Side-chain replacements in a nanobody against LptC

The target was the LPS export ABC transporter periplasmic protein LptC from Gemmatimonadota, possibly a single domain of it: MRHASRVVVMALAALGAACQNSAPPVPVASRTILPDSANQMMFGVRFNLADNGLRRAELFADTAYMYDENTRTELRKVNATFFKQGTGEKDATMTSLQATYNTRLGSMEGRGKVVVISADGRKLETPQLRYDPAKNEISSDSAFVMTEGRRRSEGIGFTSDPDLKTIRVFRNWKASGERVPIPKQ

The starting nanobody (VHH), numbered sequentially along the chain: QVQLQESGGGSVQAGGSLRLSCVASGSIFSILRTDWYRQAPGKQRELVAGITSGGRTTYGDFVKGRFTISRDNAKNTVYLQMDSLKPEDTAVYYCAALAFDQGGTLDRYWGHGTQVTVSS

Backbone model:
Amino acid sequence: MRHASRVVVMALAALGAACQNSAPPVPVASRTILPDSANQMMFGVRFNLADNGLRRAELFADTAYMYDENTRTELRKVNATFFKQGTGEKDATMTSLQATYNTRLGSMEGRGKVVVISADGRKLETPQLRYDPAKNEISSDSAFVMTEGRRRSEGIGFTSDPDLKTIRVFRNWKASGERVPIPKQ
Amino acid sequence: QVQLQESGGGSVQAGGSLRLSCVASGSIFSILRTDWYRQAPGKQRELVAGITSGGRTTYGDFVKGRFTISRDNAKNTVYLQMDSLKPEDTAVYYCAALAFDQGGTLDRYWGHGTQVTVSS
Repeated sequence: MRHASRVVVMALAALGAACQNSAPPVPVASRTILPDSANQMMFGVRFNLADNGLRRAELFADTAYMYDENTRTELRKVNATFFKQGTGEKDATMTSLQATYNTRLGSMEGRGKVVVISADGRKLETPQLRYDPAKNEISSDSAFVMTEGRRRSEGIGFTSDPDLKTIRVFRNWKASGERVPIPKQ
Repeated sequence: QVQLQESGGGSVQAGGSLRLSCVASGSIFSILRTDWYRQAPGKQRELVAGITSGGRTTYGDFVKGRFTISRDNAKNTVYLQMDSLKPEDTAVYYCAALAFDQGGTLDRYWGHGTQVTVSS
């Protein structure tokens, strides 16, 4: 895959930053969400999400906008991979149209057509999802649909690990299909 | 390849002061924030203070105005001024930086730590 343009864009901005700590970031081409201008805009970024040095996830975004003195980062076209503790193997993937990254807490909130797919083939869809790397936990207060083969379940609100093996549903759980487990309430 | 080096630790009597420094070097595109953490033996690592590239600061509750974080962008250095030190402040102090490297990857980098010991 040719992501060289992504790296080249970052390298061009880095060349400007190579004049050291006062160099301006890549200029914002347009405003996207707030009356305040973004402090910085970057293309083709990668985020490593960790807890005390333990790698939890890697996230790619097409575009990143930094706001509020770099305390909040808004991301577009997000693709994340969650890793199993101990082995480093892929545990699940997630995609969303946008996300917010909190630089102080290291947490992430995905929004817009959020899809999580476990390595074992479970799929969860929701409009909004939060990830806490300290707990290695995904959660939402929104409606969701989960499928595995012919099995389908839905509800409003959940917590789970990223591989969707131990999902806890808050309310309105409903399931159909062959041998669907009943989540805890 | 970003590297952090702490300095300025040492031994001091209760009520005394120390100034810690954290110098960042390597293939740095930009640093978004730098934090100081501490860890005493048998205890969990805890946030002491943090500062963003824009100058916004955060302090742990136990600091109670005794410590001040600041930065010098020209030197890629973040300082922690620690005043009115107490024996409870004895710990290894680590700096951590959230930074983009020259390859466009955001990651958190850690220093090796510097010991602070406060005598009664």

All structures and binding effects here were computed, so take them as plausible estimates rather than measurements.

1. The F29T plus T58W variant was predicted to be a weaker binder than the starting nanobody. Phe29 in CDR1 had rested against target Met42, while Thr58 in CDR2 had only grazed target Arg104. The variant could not be placed reliably on the target, leaving no new contacts to inspect. A small, polar threonine may have been a poor partner for methionine, but the bulky tryptophan could also have been responsible. The starting nanobody remained the parent sequence.

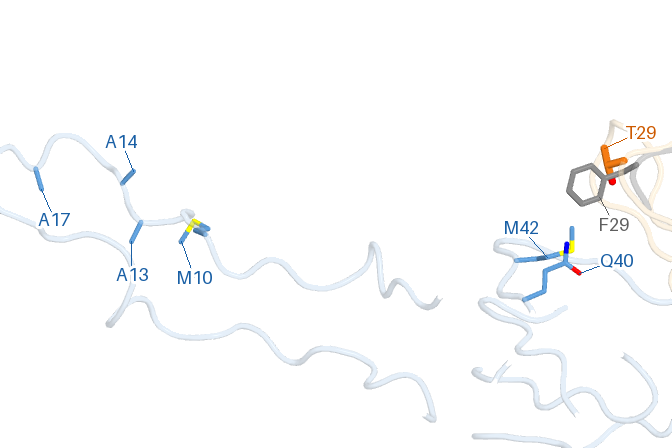
F29T near target Gln40 and Met42, with the old side chain in gray, the new one in orange and target residues in blue. Only one of the repeated predictions is pictured each time, with dashes for its possible hydrogen bonds; the text follows the consensus of the predictions, so the two can differ.

2. The short version for L98M plus F100Y: likely worse binding. In CDR3, Leu98 had touched target Thr103, and Phe100 had covered a hydrophobic patch formed by target Met42, Val45, Phe47 and Met66. No dependable binding mode emerged after the replacements. Burying a tyrosine hydroxyl among nonpolar side chains is usually costly, which could explain the result, although its effect was not separated from that of L98M. Neither was kept.

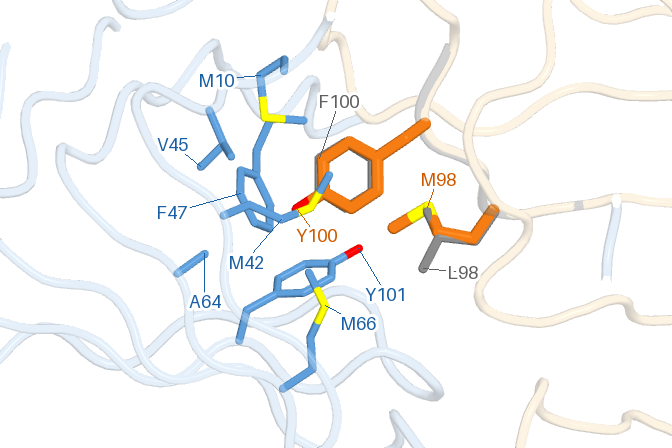
F100Y and L98M laid onto the parent's pose, with target Met42, Val45, Phe47, Met66 and Tyr101.

3. Variant S30M plus F100I gave a predicted affinity loss. Ser30 in CDR1 had made only marginal contact with target Gln40, whereas binder Phe100 had spanned the hydrophobic patch. The new complex was too uncertain to interpret. Isoleucine is hydrophobic too, but it is shorter and branches near the backbone, so it may have failed to cover the same surface. The methionine's share was unknown, and both replacements were dropped.

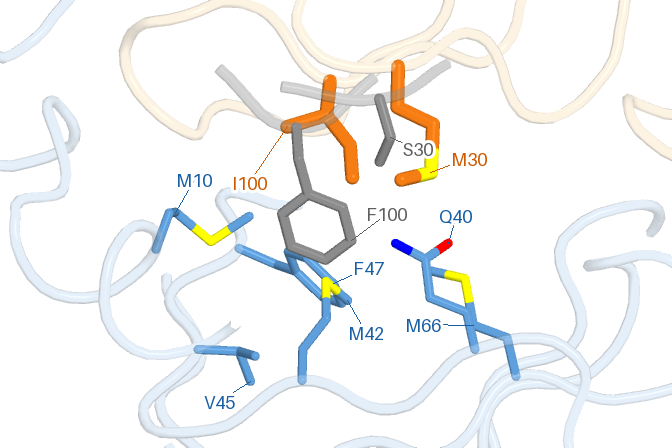
F100I and S30M with target Gln40, Met42, Val45, Phe47 and Met66.

4. The F29L plus T105W design was modelled as a weaker binder than the parent sequence. Binder Phe29 had contacted target Met42, and Thr105 in CDR3 had both leaned on target Arg46 and hydrogen-bonded to it. This design also lacked a trustworthy placement. Tryptophan removed a hydroxyl and added considerable bulk beside a target strand, while leucine reduced the size of the CDR1 side chain. Either might have mattered, and neither was carried forward.

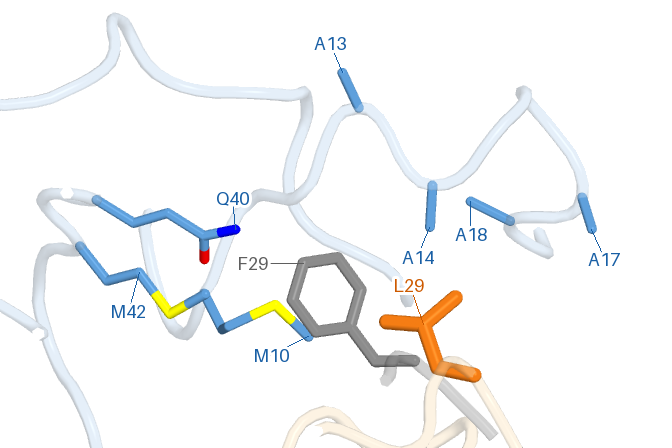
F29L with target Met10, Gln40 and Met42 among the residues drawn.

5. For F29V alone, the short version was likely worse binding. Once the ring that had lain against target Met42 was gone, the nanobody no longer had a well-defined position in the prediction. This time the loss belonged to one replacement. Valine probably lacked the reach to maintain that contact, which would also fit the similarly shaped threonine in design 1. The parent sequence stayed unchanged.

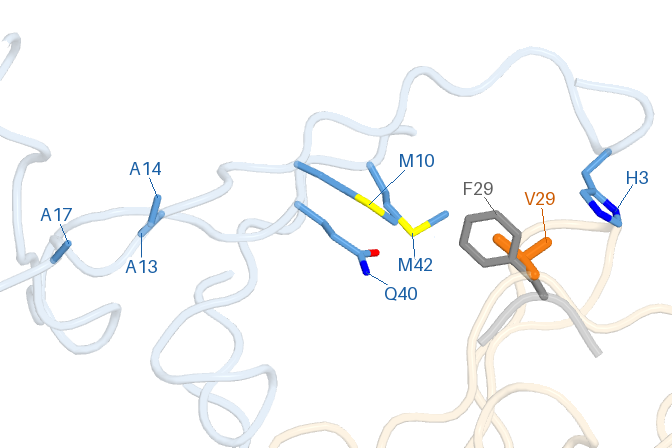
F29V shown with target Met10, Ala13, Ala14, Gln40 and Met42.

6. Variant S30L plus R56S gave a large predicted affinity gain. Where binder Ser30 had just brushed target Gln40, Leu30 settled against target Met66. In CDR2, Arg56 had made glancing contact with target Glu69 and Thr71, and Ser56 had no consistent partner. The nanobody also shifted, giving up the packing of its Arg33 against target Arg104, the contact of its Leu98 with target Thr103, and the hydrogen bond from its Thr105 to target Arg46. Extra hydrophobic coverage of Met66 is an attractive explanation, but removing the long, charged arginine may have helped as well. This design became the parent sequence.

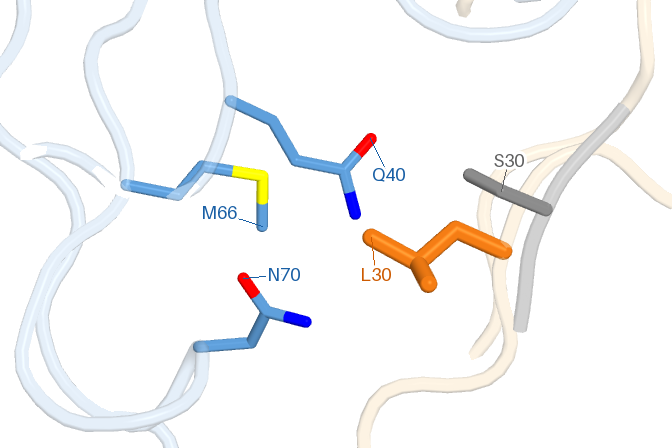
S30L beside target Gln40, Met66 and Asn70.

7. The L32F variant was expected to bind more weakly than the new parent sequence. Leu32 in CDR1 had sat against target Met66, Asn70 and Thr103, and phenylalanine met the same residues. The binding orientation moved, bringing binder Leu30 into contact with target Asn70. These contacts did not explain the loss, though the shift may mean that the rigid ring fitted less comfortably. Leu32 was retained.

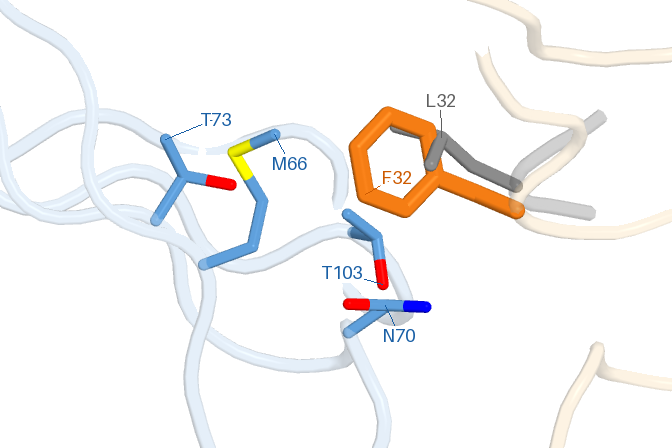
L32F among target Met66, Asn70, Thr73 and Thr103.

8. The short version for L106P: likely much worse binding. Leu106 in CDR3 had formed main-chain hydrogen bonds with the backbone of target Arg46 and Asn48, while its side chain lay against target Phe47 and Tyr101. With proline, no credible complex was obtained. Proline has no amide hydrogen to donate and restricts backbone geometry, so it probably disrupted this strand-like pairing. The replacement was discarded.

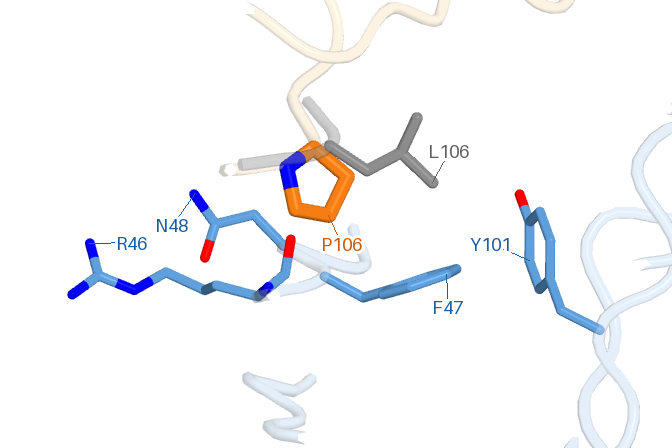
L106P laid onto the parent's pose, with target Arg46, Phe47, Asn48 and Tyr101.

9. Variant T52L produced a computed gain in affinity. Thr52 in CDR2 had contacted target Thr71, and leucine kept that contact while also reaching target Arg104. Elsewhere, binder Arg33 gained hydrogen bonds to the backbone of target Thr103 and Arg104, and binder Leu30 met target Asn70. Arginine's long aliphatic stem can be a good partner for leucine, and bridging the two target loops plausibly steadied the neighbouring interactions. T52L joined S30L and R56S in the parent sequence.

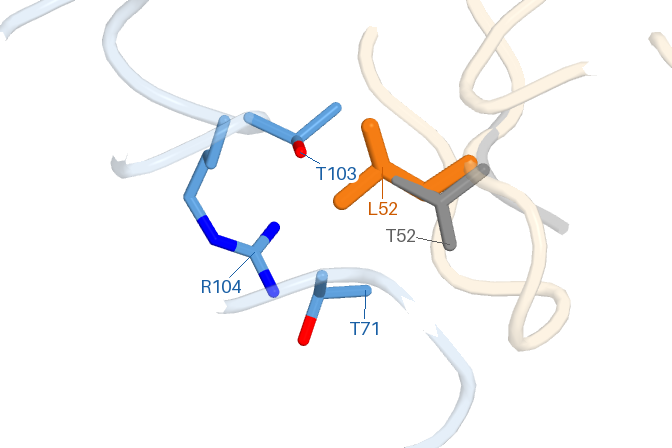
T52L with target Thr71, Thr103 and Arg104.

10. The L52T plus L98M design was predicted to be a much weaker binder than the parent sequence. Restoring binder Thr52 preserved the contact with target Thr71 but gave up target Arg104, and the interactions just gained by binder Arg33 and Leu30 disappeared too. Binder Leu98 had by now been resting on target Tyr101, which Met98 scarcely reached. Undoing design 9 presumably explained part of the drop, and its size suggested a further cost from the more flexible methionine. Both leucines stayed.

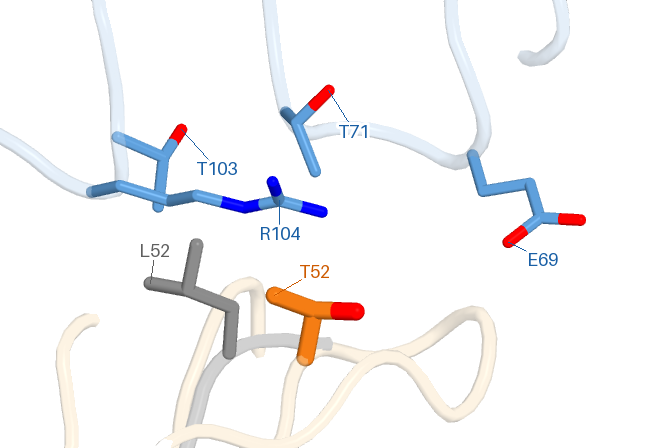
L52T with target Glu69, Thr71, Thr103 and Arg104.

11. For Q102Y, the short version was likely no change in binding. Neither glutamine nor tyrosine at this CDR3 position held a persistent contact with the target. An aromatic ring generally needs a surface to lie against before it contributes, and this one apparently found none. The parent sequence kept Gln102.

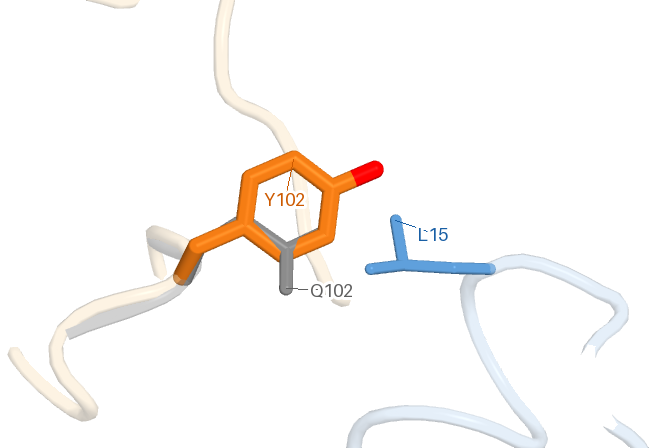
Q102Y shown with target Leu15.

12. Variant D107S came out at roughly equal predicted affinity. Asp107 in CDR3 had hydrogen-bonded to target Asn48 and nestled against it, while the smaller serine kept only the hydrogen bond. That suggested the polar interaction was sufficient here, with little contribution from the negative charge or extra bulk. Asp107 was left in place.

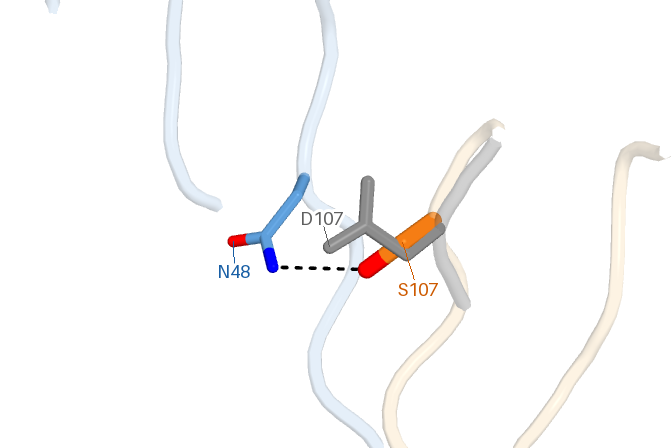
D107S next to target Asn48.

13. The L30D plus L106Y variant was modelled as a far weaker binder than the parent sequence. Binder Leu30 had lain against target Met66 and Asn70, whereas Asp30 hydrogen-bonded to target Gln40 and Asn70. Binder Tyr106 preserved the backbone pairing and the contacts with target Phe47 and Tyr101, adding a hydrogen bond to the latter. The nanobody shifted, and its Leu98 came away from target Tyr101. The new hydrogen bonds may not have repaid the lost hydrophobic contacts and the cost of stripping water from aspartate. The blame could not be divided between the replacements, and both were dropped.

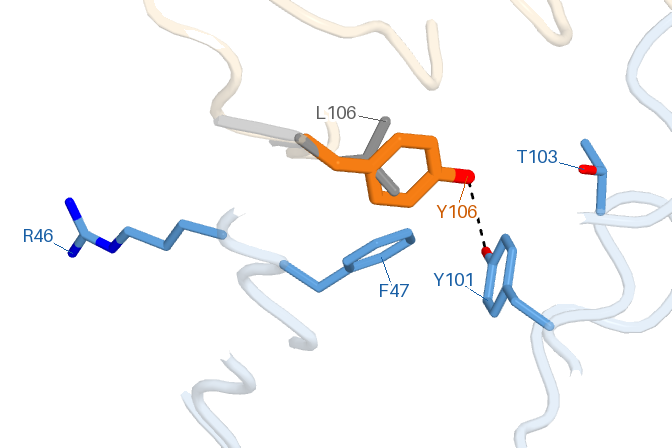
L106Y with target Arg46, Phe47, Tyr101 and Thr103.

14. The short version for L52V plus L106W: likely worse binding. Like threonine before it, binder Val52 touched target Thr71 but fell short of Arg104, and binder Arg33 lost its hydrogen bonds to the target backbone. Binder Trp106 kept leucine's interactions and added packing against target Asn48 and Leu49, yet binder Leu98 again lost target Tyr101. Both aromatics tried at position 106 thus coincided with that loss, hinting at crowding, although neither was tested alone. The parent sequence was unchanged.

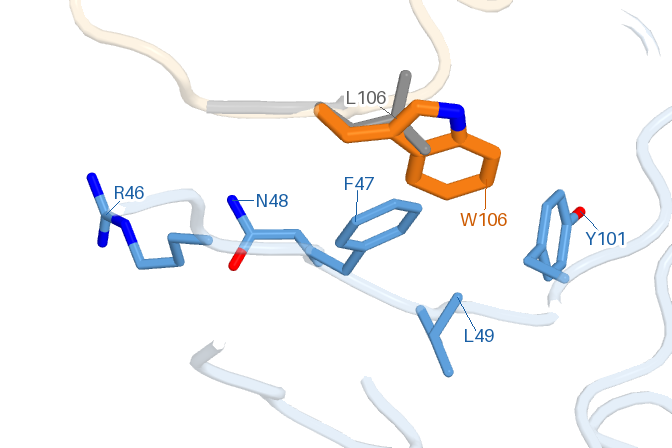
L106W with target Arg46, Phe47, Asn48, Leu49 and Tyr101.

15. Variant F29L plus G54N gave a predicted affinity gain. Binder Phe29 had been touching target Val9 and Met42, and leucine retained only Met42. Gly54 in CDR2 had hardly met target Glu69, whereas Asn54 fitted against both Glu69 and Thr71, and binder Ser53 gained a hydrogen bond to the backbone of target Asn70. A snugger fit against this polar loop may have driven the improvement, but the replacements were not tested separately. F29L had also appeared in design 4, so that earlier loss may have reflected T105W or the different parent sequence. Both F29L and G54N were carried forward.

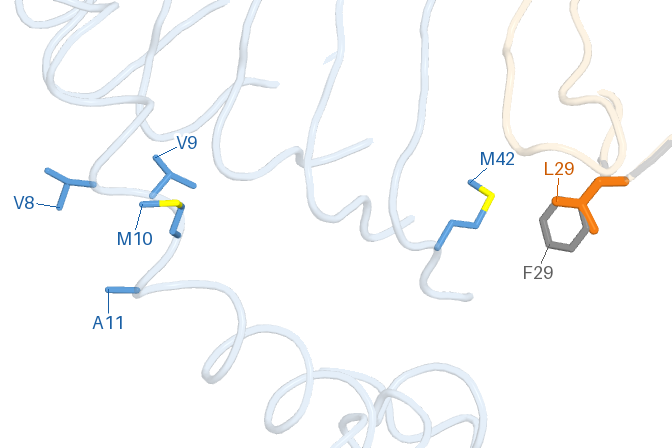
F29L with target Val8, Val9, Met10, Ala11 and Met42.

16. The F100L variant was predicted to be a much weaker binder than the parent sequence. Binder Phe100 had covered target Met42, Val45, Phe47 and Met66, but leucine reached only Met42. The nanobody moved, its Leu30 traded target Asn70 for Gln40, and its Thr105 left target Arg46. This single replacement suggested that the patch needed the breadth of a phenyl ring as well as its hydrophobicity. Phe100 was kept.

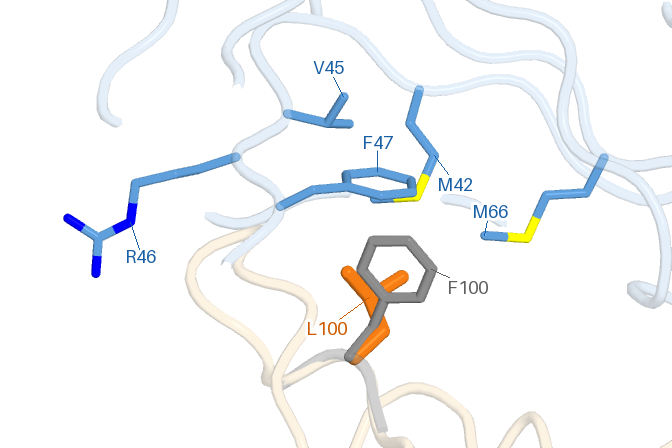
F100L with target Met42, Val45, Arg46, Phe47 and Met66.

The best overall was design 15, carrying F29L, S30L, T52L, G54N and R56S. It was predicted to bind far better than the starting nanobody, and its interface was modelled with confidence.

Its sequence: QVQLQESGGGSVQAGGSLRLSCVASGSILLILRTDWYRQAPGKQRELVAGILSNGSTTYGDFVKGRFTISRDNAKNTVYLQMDSLKPEDTAVYYCAALAFDQGGTLDRYWGHGTQVTVSS

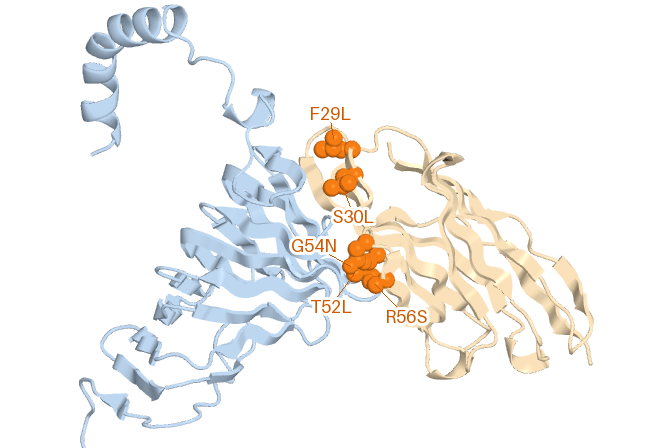
The whole final complex, with the target in pale blue, the binder in pale orange and side chains that differ from the start as orange spheres.

For this target, the predictions favored a CDR3 anchored by Phe100 on the patch of target Met42, Val45, Phe47 and Met66, with binder Gly104 and Leu106 pairing along the target backbone at Arg46 and Asn48. Leucines at binder positions 98 and 106 suited the aromatic surface around target Tyr101. Binder position 107 accepted either aspartate or serine as a hydrogen-bond partner for target Asn48, and tyrosine at position 102 made no evident difference.

In CDR1, the predictions favored leucines at 29, 30 and 32, which ended up against target Met42, Asn70 and Met66 respectively, with binder Arg33 bonding to the backbone of target Thr103 and Arg104. In CDR2, they favored a leucine at 52, long enough to bridge target Thr71 and Arg104, surrounded by compact polar residues. Binder Ser53 and Asn54 lined the target loop from Glu69 to Thr71, and binder Ser56 hydrogen-bonded to target Arg104 in the final model.

The clearest things to avoid in the binder, by these predictions, were proline at 106, leucine at 100, phenylalanine at 32, and short, beta-branched residues at 29 or 52. Tyrosine or isoleucine at 100, aspartate at 30, methionine at 98 and large aromatics at 105 or 106 also appeared in designs with weaker predicted binding, though only alongside other replacements. Added hydrogen bonds or bulk were not favored when they came at the expense of well-fitted hydrophobic contacts.